# Nanobody substitutions against an Hpt domain-containing protein

The target is an Hpt domain-containing protein from a Bacteroidota bacterium.

Target sequence: MHTNLDYLRKVTESNEDMMKELIVIFKDQSLQLMDQLTGALQNKDWKAIAQLAHKAKSNVAVMGMQEMADELKKLELWAREQKNTEEYGKIIEKYKLVTQEALNELKEYLI

Starting nanobody sequence, numbered sequentially along the chain: DVQLQASGGGSVQAGGSLRLSCVASQNIFTFVLMGWYRQVPGSQRERVALIAQDFTNYAGSVEGRFTISRDNAKNSIYLQMNNLKPEDSAVYYCRAYRGRDYWGQGTQVTVSS

The two are predicted to dock like this:
Amino acid sequence: MHTNLDYLRKVTESNEDMMKELIVIFKDQSLQLMDQLTGALQNKDWKAIAQLAHKAKSNVAVMGMQEMADELKKLELWAREQKNTEEYGKIIEKYKLVTQEALNELKEYLI
Amino acid sequence: DVQLQASGGGSVQAGGSLRLSCVASQNIFTFVLMGWYRQVPGSQRERVALIAQDFTNYAGSVEGRFTISRDNAKNSIYLQMNNLKPEDSAVYYCRAYRGRDYWGQGTQVTVSS
Repeated sequence: MHTNLDYLRKVTESNEDMMKELIVIFKDQSLQLMDQLTGALQNKDWKAIAQLAHKAKSNVAVMGMQEMADELKKLELWAREQKNTEEYGKIIEKYKLVTQEALNELKEYLI
Repeated sequence: DVQLQASGGGSVQAGGSLRLSCVASQNIFTFVLMGWYRQVPGSQRERVALIAQDFTNYAGSVEGRFTISRDNAKNSIYLQMNNLKPEDSAVYYCRAYRGRDYWGQGTQVTVSS
């Protein structure tokens, strides 16, 4: 499982409607970030990748996705210095896959 | 009974800045989530920014230009709005959540080109 909802339940006091609202926000932001990261990689816009990775890291962290957050932090730091650019595609594809699996885990909150 | 008072709206030219304030009638450290939303006539309210203890969240259209903050001592949250654009024109509402939602009355922001 990629998600851990302990933090989300804490901040919402386990209110189901509030949890649904935050999970919908996570979904909408994830879809935008996936598209933006893909475009930034195609354009070799390393500054944009750093900014988008920072946003993606924060977004997945709210859903307790620690492993993915660590990968995105690595991407953010590398992109700021334009290092290891050959690895960015792998991390971005992992982000897209892991986030789609996380959305499936969260499906009961999205209906 | 929680009351939220929003202020700081006004008219400004594109590229300008405004700072919105929302003062709560009770200590805000007890609210789980607070934020700013905006609405143009005929549309649904849309999220602008949210703040909790451990995170902030921004709508994509304002990322990098707007900053939400809390001041627990003044029972207030703020929205610093920089590099304003005509599409930022709206009524801005503050929101606070503690078991249920509380909404402020709104403050008008008008950005002229």

All structures and binding effects described here are computed, and none is an experimental measurement.

## CDR1 and the neighboring loops

The first candidate puts leucine in place of the nanobody's Val32 in CDR1 and lysine in place of Arg95 in CDR3, and the pair is computed to be unfavorable. Neither the starting design nor this variant is placed reliably on the target, so there are no contacts to explain the result. The starting design remains the baseline, the best design so far.

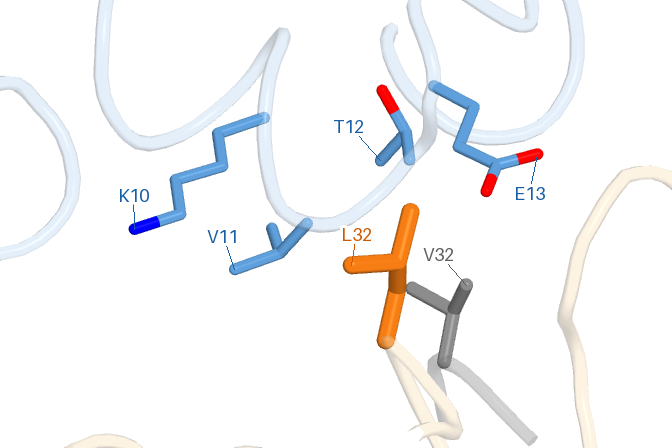
Leucine in place of Val32 near target Lys10, Val11, Thr12 and Glu13, with the old side chain gray, the new one orange and target residues blue. Only one of the repeated predictions is pictured each time, with dashes for its possible hydrogen bonds; only those that persist from model to model count as bonds in the text.

Methionine in place of Tyr58 in CDR2, together with threonine in place of Gly99 in CDR3, is computed to be about neutral. The binding position is still uncertain, so this says little about what either site would prefer in a well-defined complex. Neither substitution is kept.

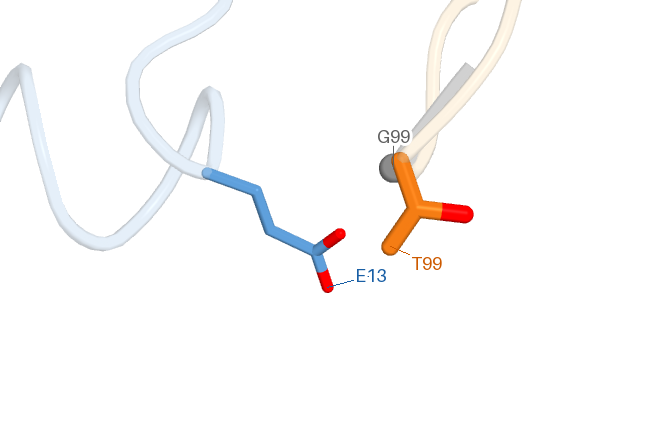
Threonine in place of Gly99 near target Glu13, with the old binder laid onto the new pose.

On its own, leucine in place of Val32 makes little computed difference. The model does now settle on a pose, with Leu32 resting against target Val11, but the baseline stays as it is. The comparison suggests that lysine at position 95 was the harmful part of the earlier pair, a tentative reading given how poorly that complex was defined.

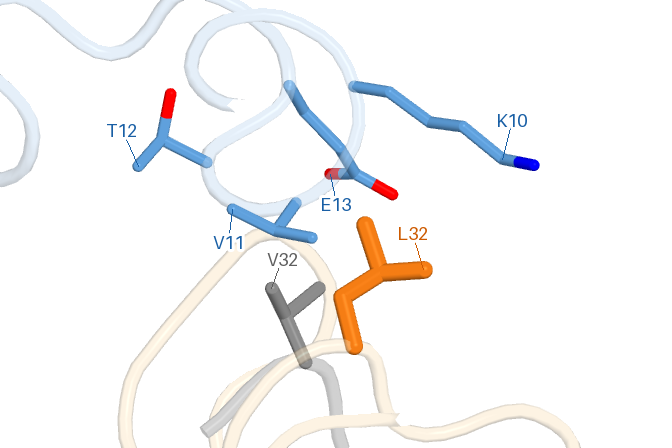
Leucine in place of Val32 as a single substitution, with target Lys10, Val11, Thr12 and Glu13.

## CDR1 and CDR2 on the target's helices

Two CDR2 substitutions, isoleucine in place of Leu50 and valine in place of Ala52, are together computed to be favorable. Where the baseline had no dependable pose, Val52 now packs against target Leu22 and Ile50 grazes target Ile25. Valine offers more nonpolar surface than alanine, which plausibly suits these aliphatic helix residues. The substitutions are not tested separately, so the credit belongs to the pair, and both enter the baseline.

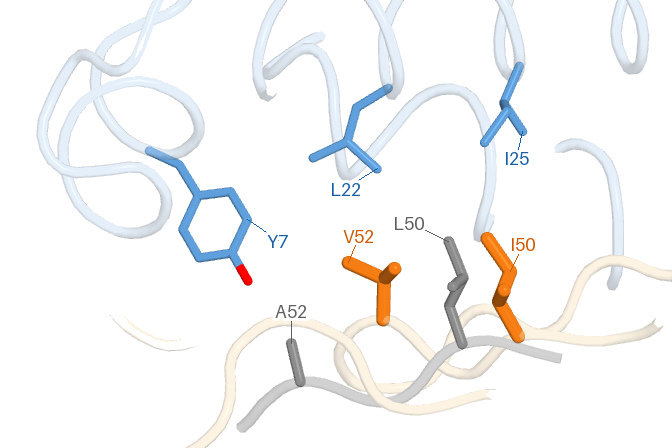
Isoleucine in place of Leu50 and valine in place of Ala52, with target Tyr7, Leu22 and Ile25.

In this new background, leucine in place of Val32 is computed to be favorable. Valine touched only target Val11, whereas leucine, one carbon longer, also reaches Thr12. The nanobody's Val52 gains a contact with target Val62 as well. A substitution that was neutral in the starting design thus helps here, perhaps because the extra reach matters only once CDR2 is seated. Leu32 is carried forward.

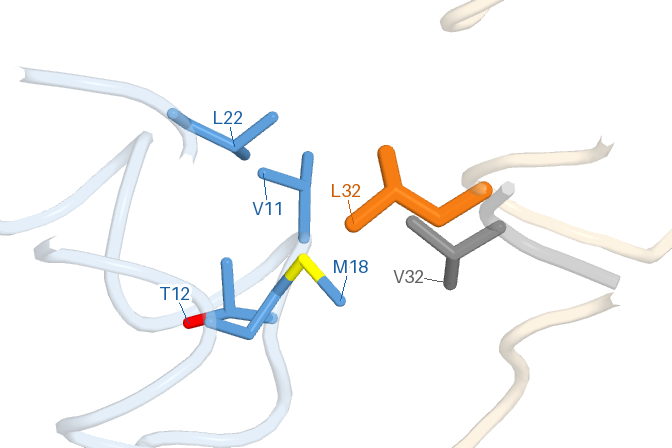
Leucine in place of Val32, with target Val11, Thr12, Met18 and Leu22.

A candidate with isoleucine in place of Leu32 and tyrosine in place of Gln53 in CDR2 is computed to be unfavorable. Ile32 holds on to target Val11 but loses Thr12. Tyr53 lies against target Val62, giving up the hydrogen bond that glutamine made to target Tyr7. The nanobody's Tyr97 picks up packing on Thr12, evidently without making up the difference. Either substitution could be responsible, and both are dropped.

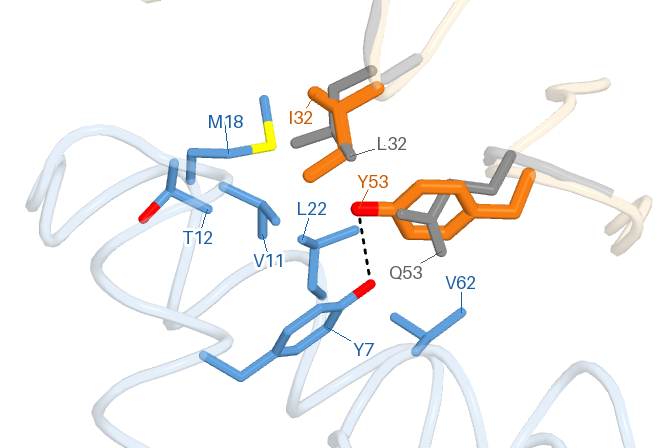
Isoleucine in place of Leu32 and tyrosine in place of Gln53, with target Tyr7, Val11, Thr12, Met18, Leu22 and Val62.

## The two flanks of the site and the surface between them

Combining tyrosine in place of Phe55 in CDR2 with isoleucine in place of Tyr97 in CDR3 is computed to be strongly unfavorable. In the baseline, Phe55 sits against target Gln29, Ser58 and Asn59 on one flank. On the other, Tyr97 packs against target Asn15 and Met18 and hydrogen bonds to Asn15 and the Thr12 backbone. The variant no longer has a reliable pose. Adding a hydroxyl at one anchor and removing the ring at the other could each be costly, and this candidate cannot separate them.

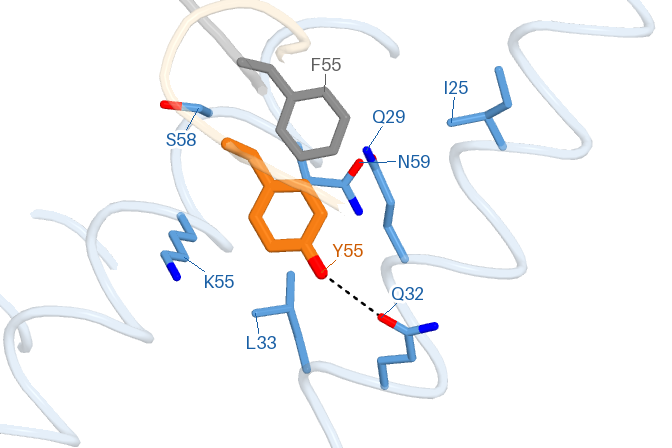
Tyrosine in place of Phe55, with target Ile25, Gln29, Gln32, Leu33, Lys55, Ser58 and Asn59.

Isoleucine in place of Leu33 in CDR1 is also computed to be unfavorable. Both side chains pack against target Met18, so the contacts do not explain the loss. One possibility is that isoleucine, which branches right next to the backbone, fits the space less comfortably. Leu33 stays.

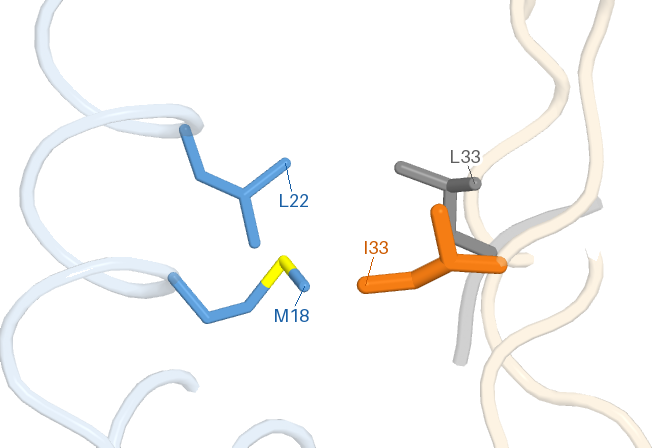
Isoleucine in place of Leu33, with target Met18 and Leu22.

With valine in place of Gln53, the computed effect is close to neutral. Valine cannot make glutamine's hydrogen bond to target Tyr7 and only brushes that residue. Packing is also lost between the nanobody's Leu33 and target Met18, between Val52 and target Val62, and between Phe55 and target Asn59. That so little changes overall suggests the Tyr7 hydrogen bond is not essential in this background. The baseline keeps Gln53.

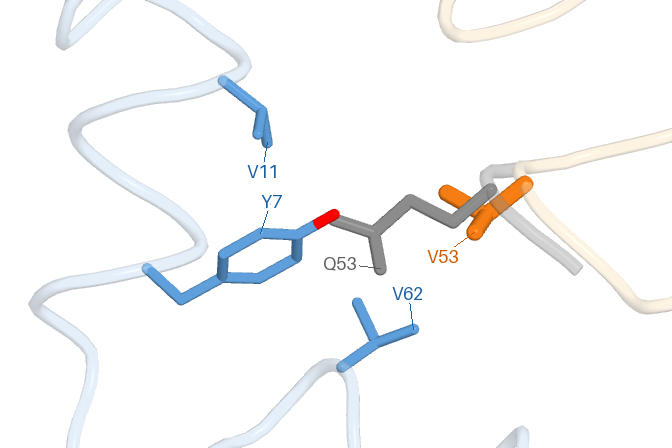
Valine in place of Gln53, with target Tyr7, Val11 and Val62.

Pairing isoleucine in place of Leu33 with arginine in place of Gly99 is computed to be unfavorable. Ile33 still meets target Met18. Glycine lay only loosely beside target Glu13 and Asn15, while arginine forms a salt bridge with Glu13. Elsewhere, the nanobody's Val52 loses target Val62, Phe55 loses target Gln29, and Tyr97 loses its hydrogen bond to the Thr12 backbone. Since Ile33 is unfavorable alone, arginine's own effect is unclear, but its salt bridge does not rescue the pair.

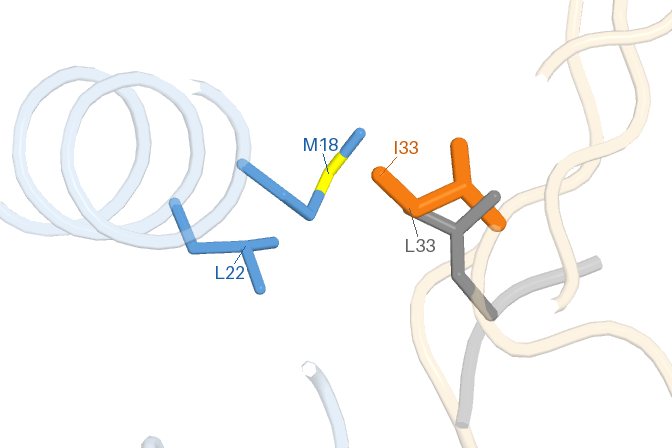
Isoleucine in place of Leu33 in the candidate that also carries Arg99, with target Met18 and Leu22.

Methionine in place of Phe55, with no other substitution, is computed to be strongly favorable. The phenyl ring lay against target Gln29, Ser58 and Asn59, all polar. Methionine keeps Ser58 and exchanges the others for nonpolar Val62. Across the interface, the nanobody's Leu32 now reaches target Met18 and Tyr97 packs against target Thr12. A likely explanation is that a slim, flexible side chain follows the helical surface better than a rigid ring, letting the whole nanobody sit more snugly. Met55 joins the baseline.

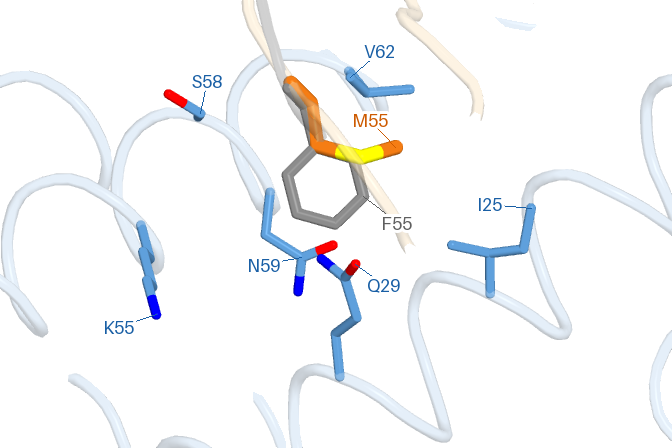
Methionine in place of Phe55, with target Ile25, Gln29, Lys55, Ser58, Asn59 and Val62.

## CDR1 and CDR3 around the target's Thr12 and Asn15

Tested alone, isoleucine in place of Leu32 is computed to be unfavorable. Leucine spans target Val11, Thr12 and Met18, but isoleucine touches only Val11, as valine did. Leucine and isoleucine have the same atoms, so the preference appears to be one of shape: leucine branches farther from the backbone and carries its bulk out toward the target. Leu32 is retained.

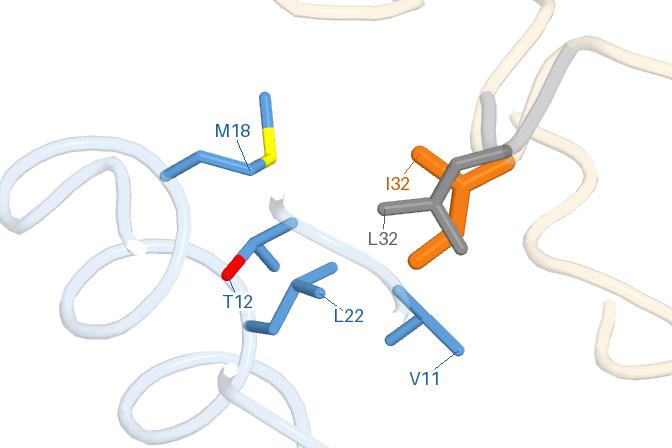
Isoleucine in place of Leu32, with target Val11, Thr12, Met18 and Leu22.

A candidate carrying asparagine in place of Tyr97 is computed to be strongly unfavorable. Tyrosine packed against target Thr12, Asn15 and Met18 while hydrogen bonding to Asn15 and the Thr12 backbone. With asparagine, the model cannot place the nanobody with confidence. Asparagine can form hydrogen bonds too, but it lacks the ring's reach and broad face, which suggests that a small polar group cannot anchor this position.

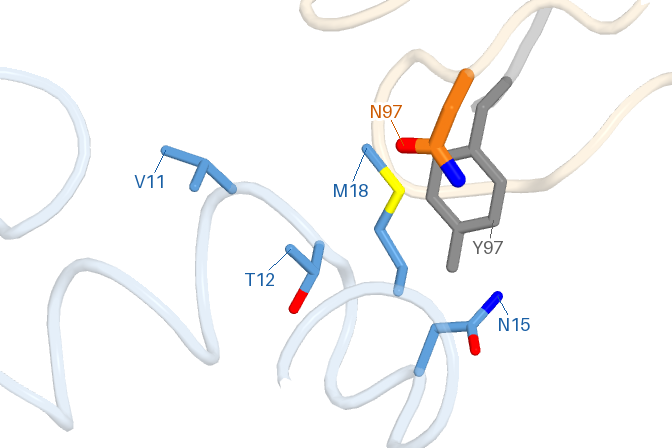
Asparagine in place of Tyr97, with target Val11, Thr12, Asn15 and Met18.

Isoleucine in place of Thr56 in CDR2, along with phenylalanine in place of Tyr97, is computed to be favorable. Position 56 only skims target Gln29, before and after. Phe97 preserves the packing against target Thr12, Asn15 and Met18 without tyrosine's hydrogen bonds. The backbone of the nanobody's Gly99 now hydrogen bonds to Asn15, while Leu32 loses its contact with Met18. The gain cannot be assigned to either substitution, but the hydroxyl at position 97 appears dispensable when the ring remains. Both substitutions enter the baseline.

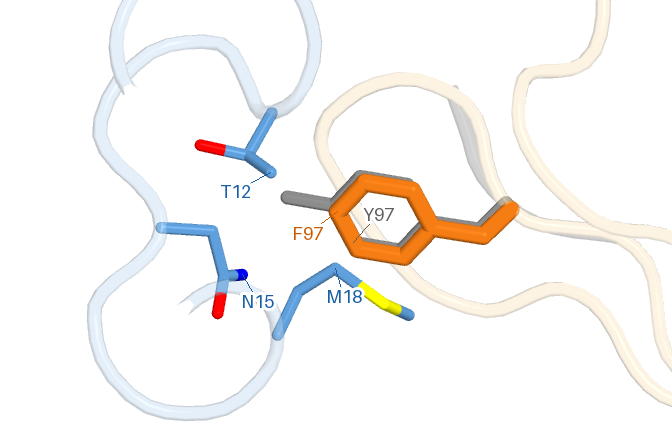
Phenylalanine in place of Tyr97, with target Thr12, Asn15 and Met18.

Putting valine in place of Leu32 and leucine in place of Gly99 is computed to be strongly unfavorable. Val32 keeps target Val11 and loses Thr12. Leu99 leans on the charged target Glu13, and the backbone hydrogen bond to Asn15 disappears. The nanobody's Gln53, Met55 and Phe97 also lose packing they had in the baseline, against target Val62, Ile25 and Thr12 respectively. A new salt bridge between the nanobody's Glu63 and target Lys55 does not compensate. Such scattered changes suggest a shifted pose, to which either substitution may contribute, and neither is kept.

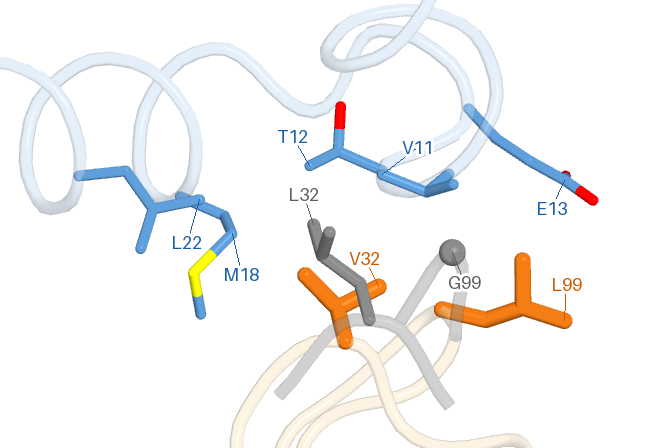
Valine in place of Leu32 and leucine in place of Gly99, with target Val11, Thr12, Glu13, Met18 and Leu22.

In CDR3, threonine in place of Arg98 together with arginine in place of Gly99 is computed to be unfavorable. Arg98 had only a glancing contact with target Glu13, and threonine makes no lasting contact at all. Arg99 packs against Glu13 and forms a salt bridge with it, but the backbone hydrogen bond to Asn15 is lost. The nanobody's Gln53 again loses target Val62, and Met55 loses target Ile25. An exposed salt bridge may be worth less than these contacts, although removing Arg98 could also matter. The baseline stands.

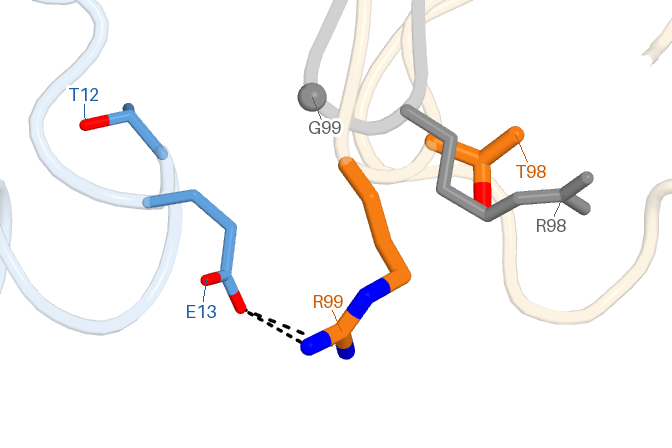
Threonine in place of Arg98 and arginine in place of Gly99, with target Thr12 and Glu13.

## The interface as a whole

The best design overall carries Leu32, Ile50, Val52, Met55, Ile56 and Phe97. It is computed to be far more favorable than the starting nanobody, and its interface is predicted with confidence.

Final nanobody sequence: DVQLQASGGGSVQAGGSLRLSCVASQNIFTFLLMGWYRQVPGSQRERVAIIVQDMINYAGSVEGRFTISRDNAKNSIYLQMNNLKPEDSAVYYCRAFRGRDYWGQGTQVTVSS

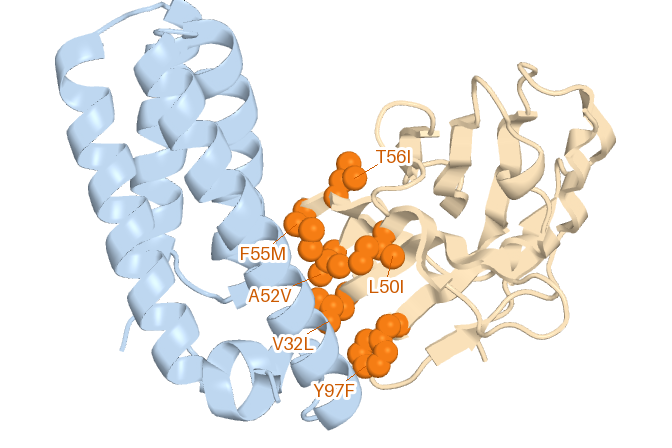
The whole final complex, with the target pale blue, the nanobody pale orange and the side chains that differ from the start as orange spheres.

The predictions favor nonpolar side chains shaped to the target's helices. In CDR1, they favor leucine at position 32 against target Val11 and Thr12, and leucine at 33 against Met18. In CDR2, Val52, introduced with Ile50, covers target Leu22 and Val62. Flexible methionine at 55, against target Ile25, Ser58 and Val62, gives the largest predicted gain from a single substitution. In CDR3, position 97 appears to need an aromatic ring across target Thr12, Asn15 and Met18.

Polar contacts complete the modelled interface. The nanobody's Arg95 forms a salt bridge with target Glu21, which also accepts a hydrogen bond from framework Tyr37. Asn57 packs against target Ile25 and hydrogen bonds to Gln29, and the Gly99 backbone hydrogen bonds to target Asn15. Gln53 bonds to target Tyr7, though valine serves about as well where tested. Tyr37 and Asn57 are never varied, so their importance is inferred from the structure alone.

The predictions argue against isoleucine at 32 or 33, a return to valine at 32 or phenylalanine at 55, and a small polar residue at 97. Lysine at 95 and bulky residues at 99 are also suspect, though they appear only alongside other substitutions. Overall, the predictions favor preserving close packing along the helices and the backbone contact with Asn15 over reaching for a salt bridge to Glu13.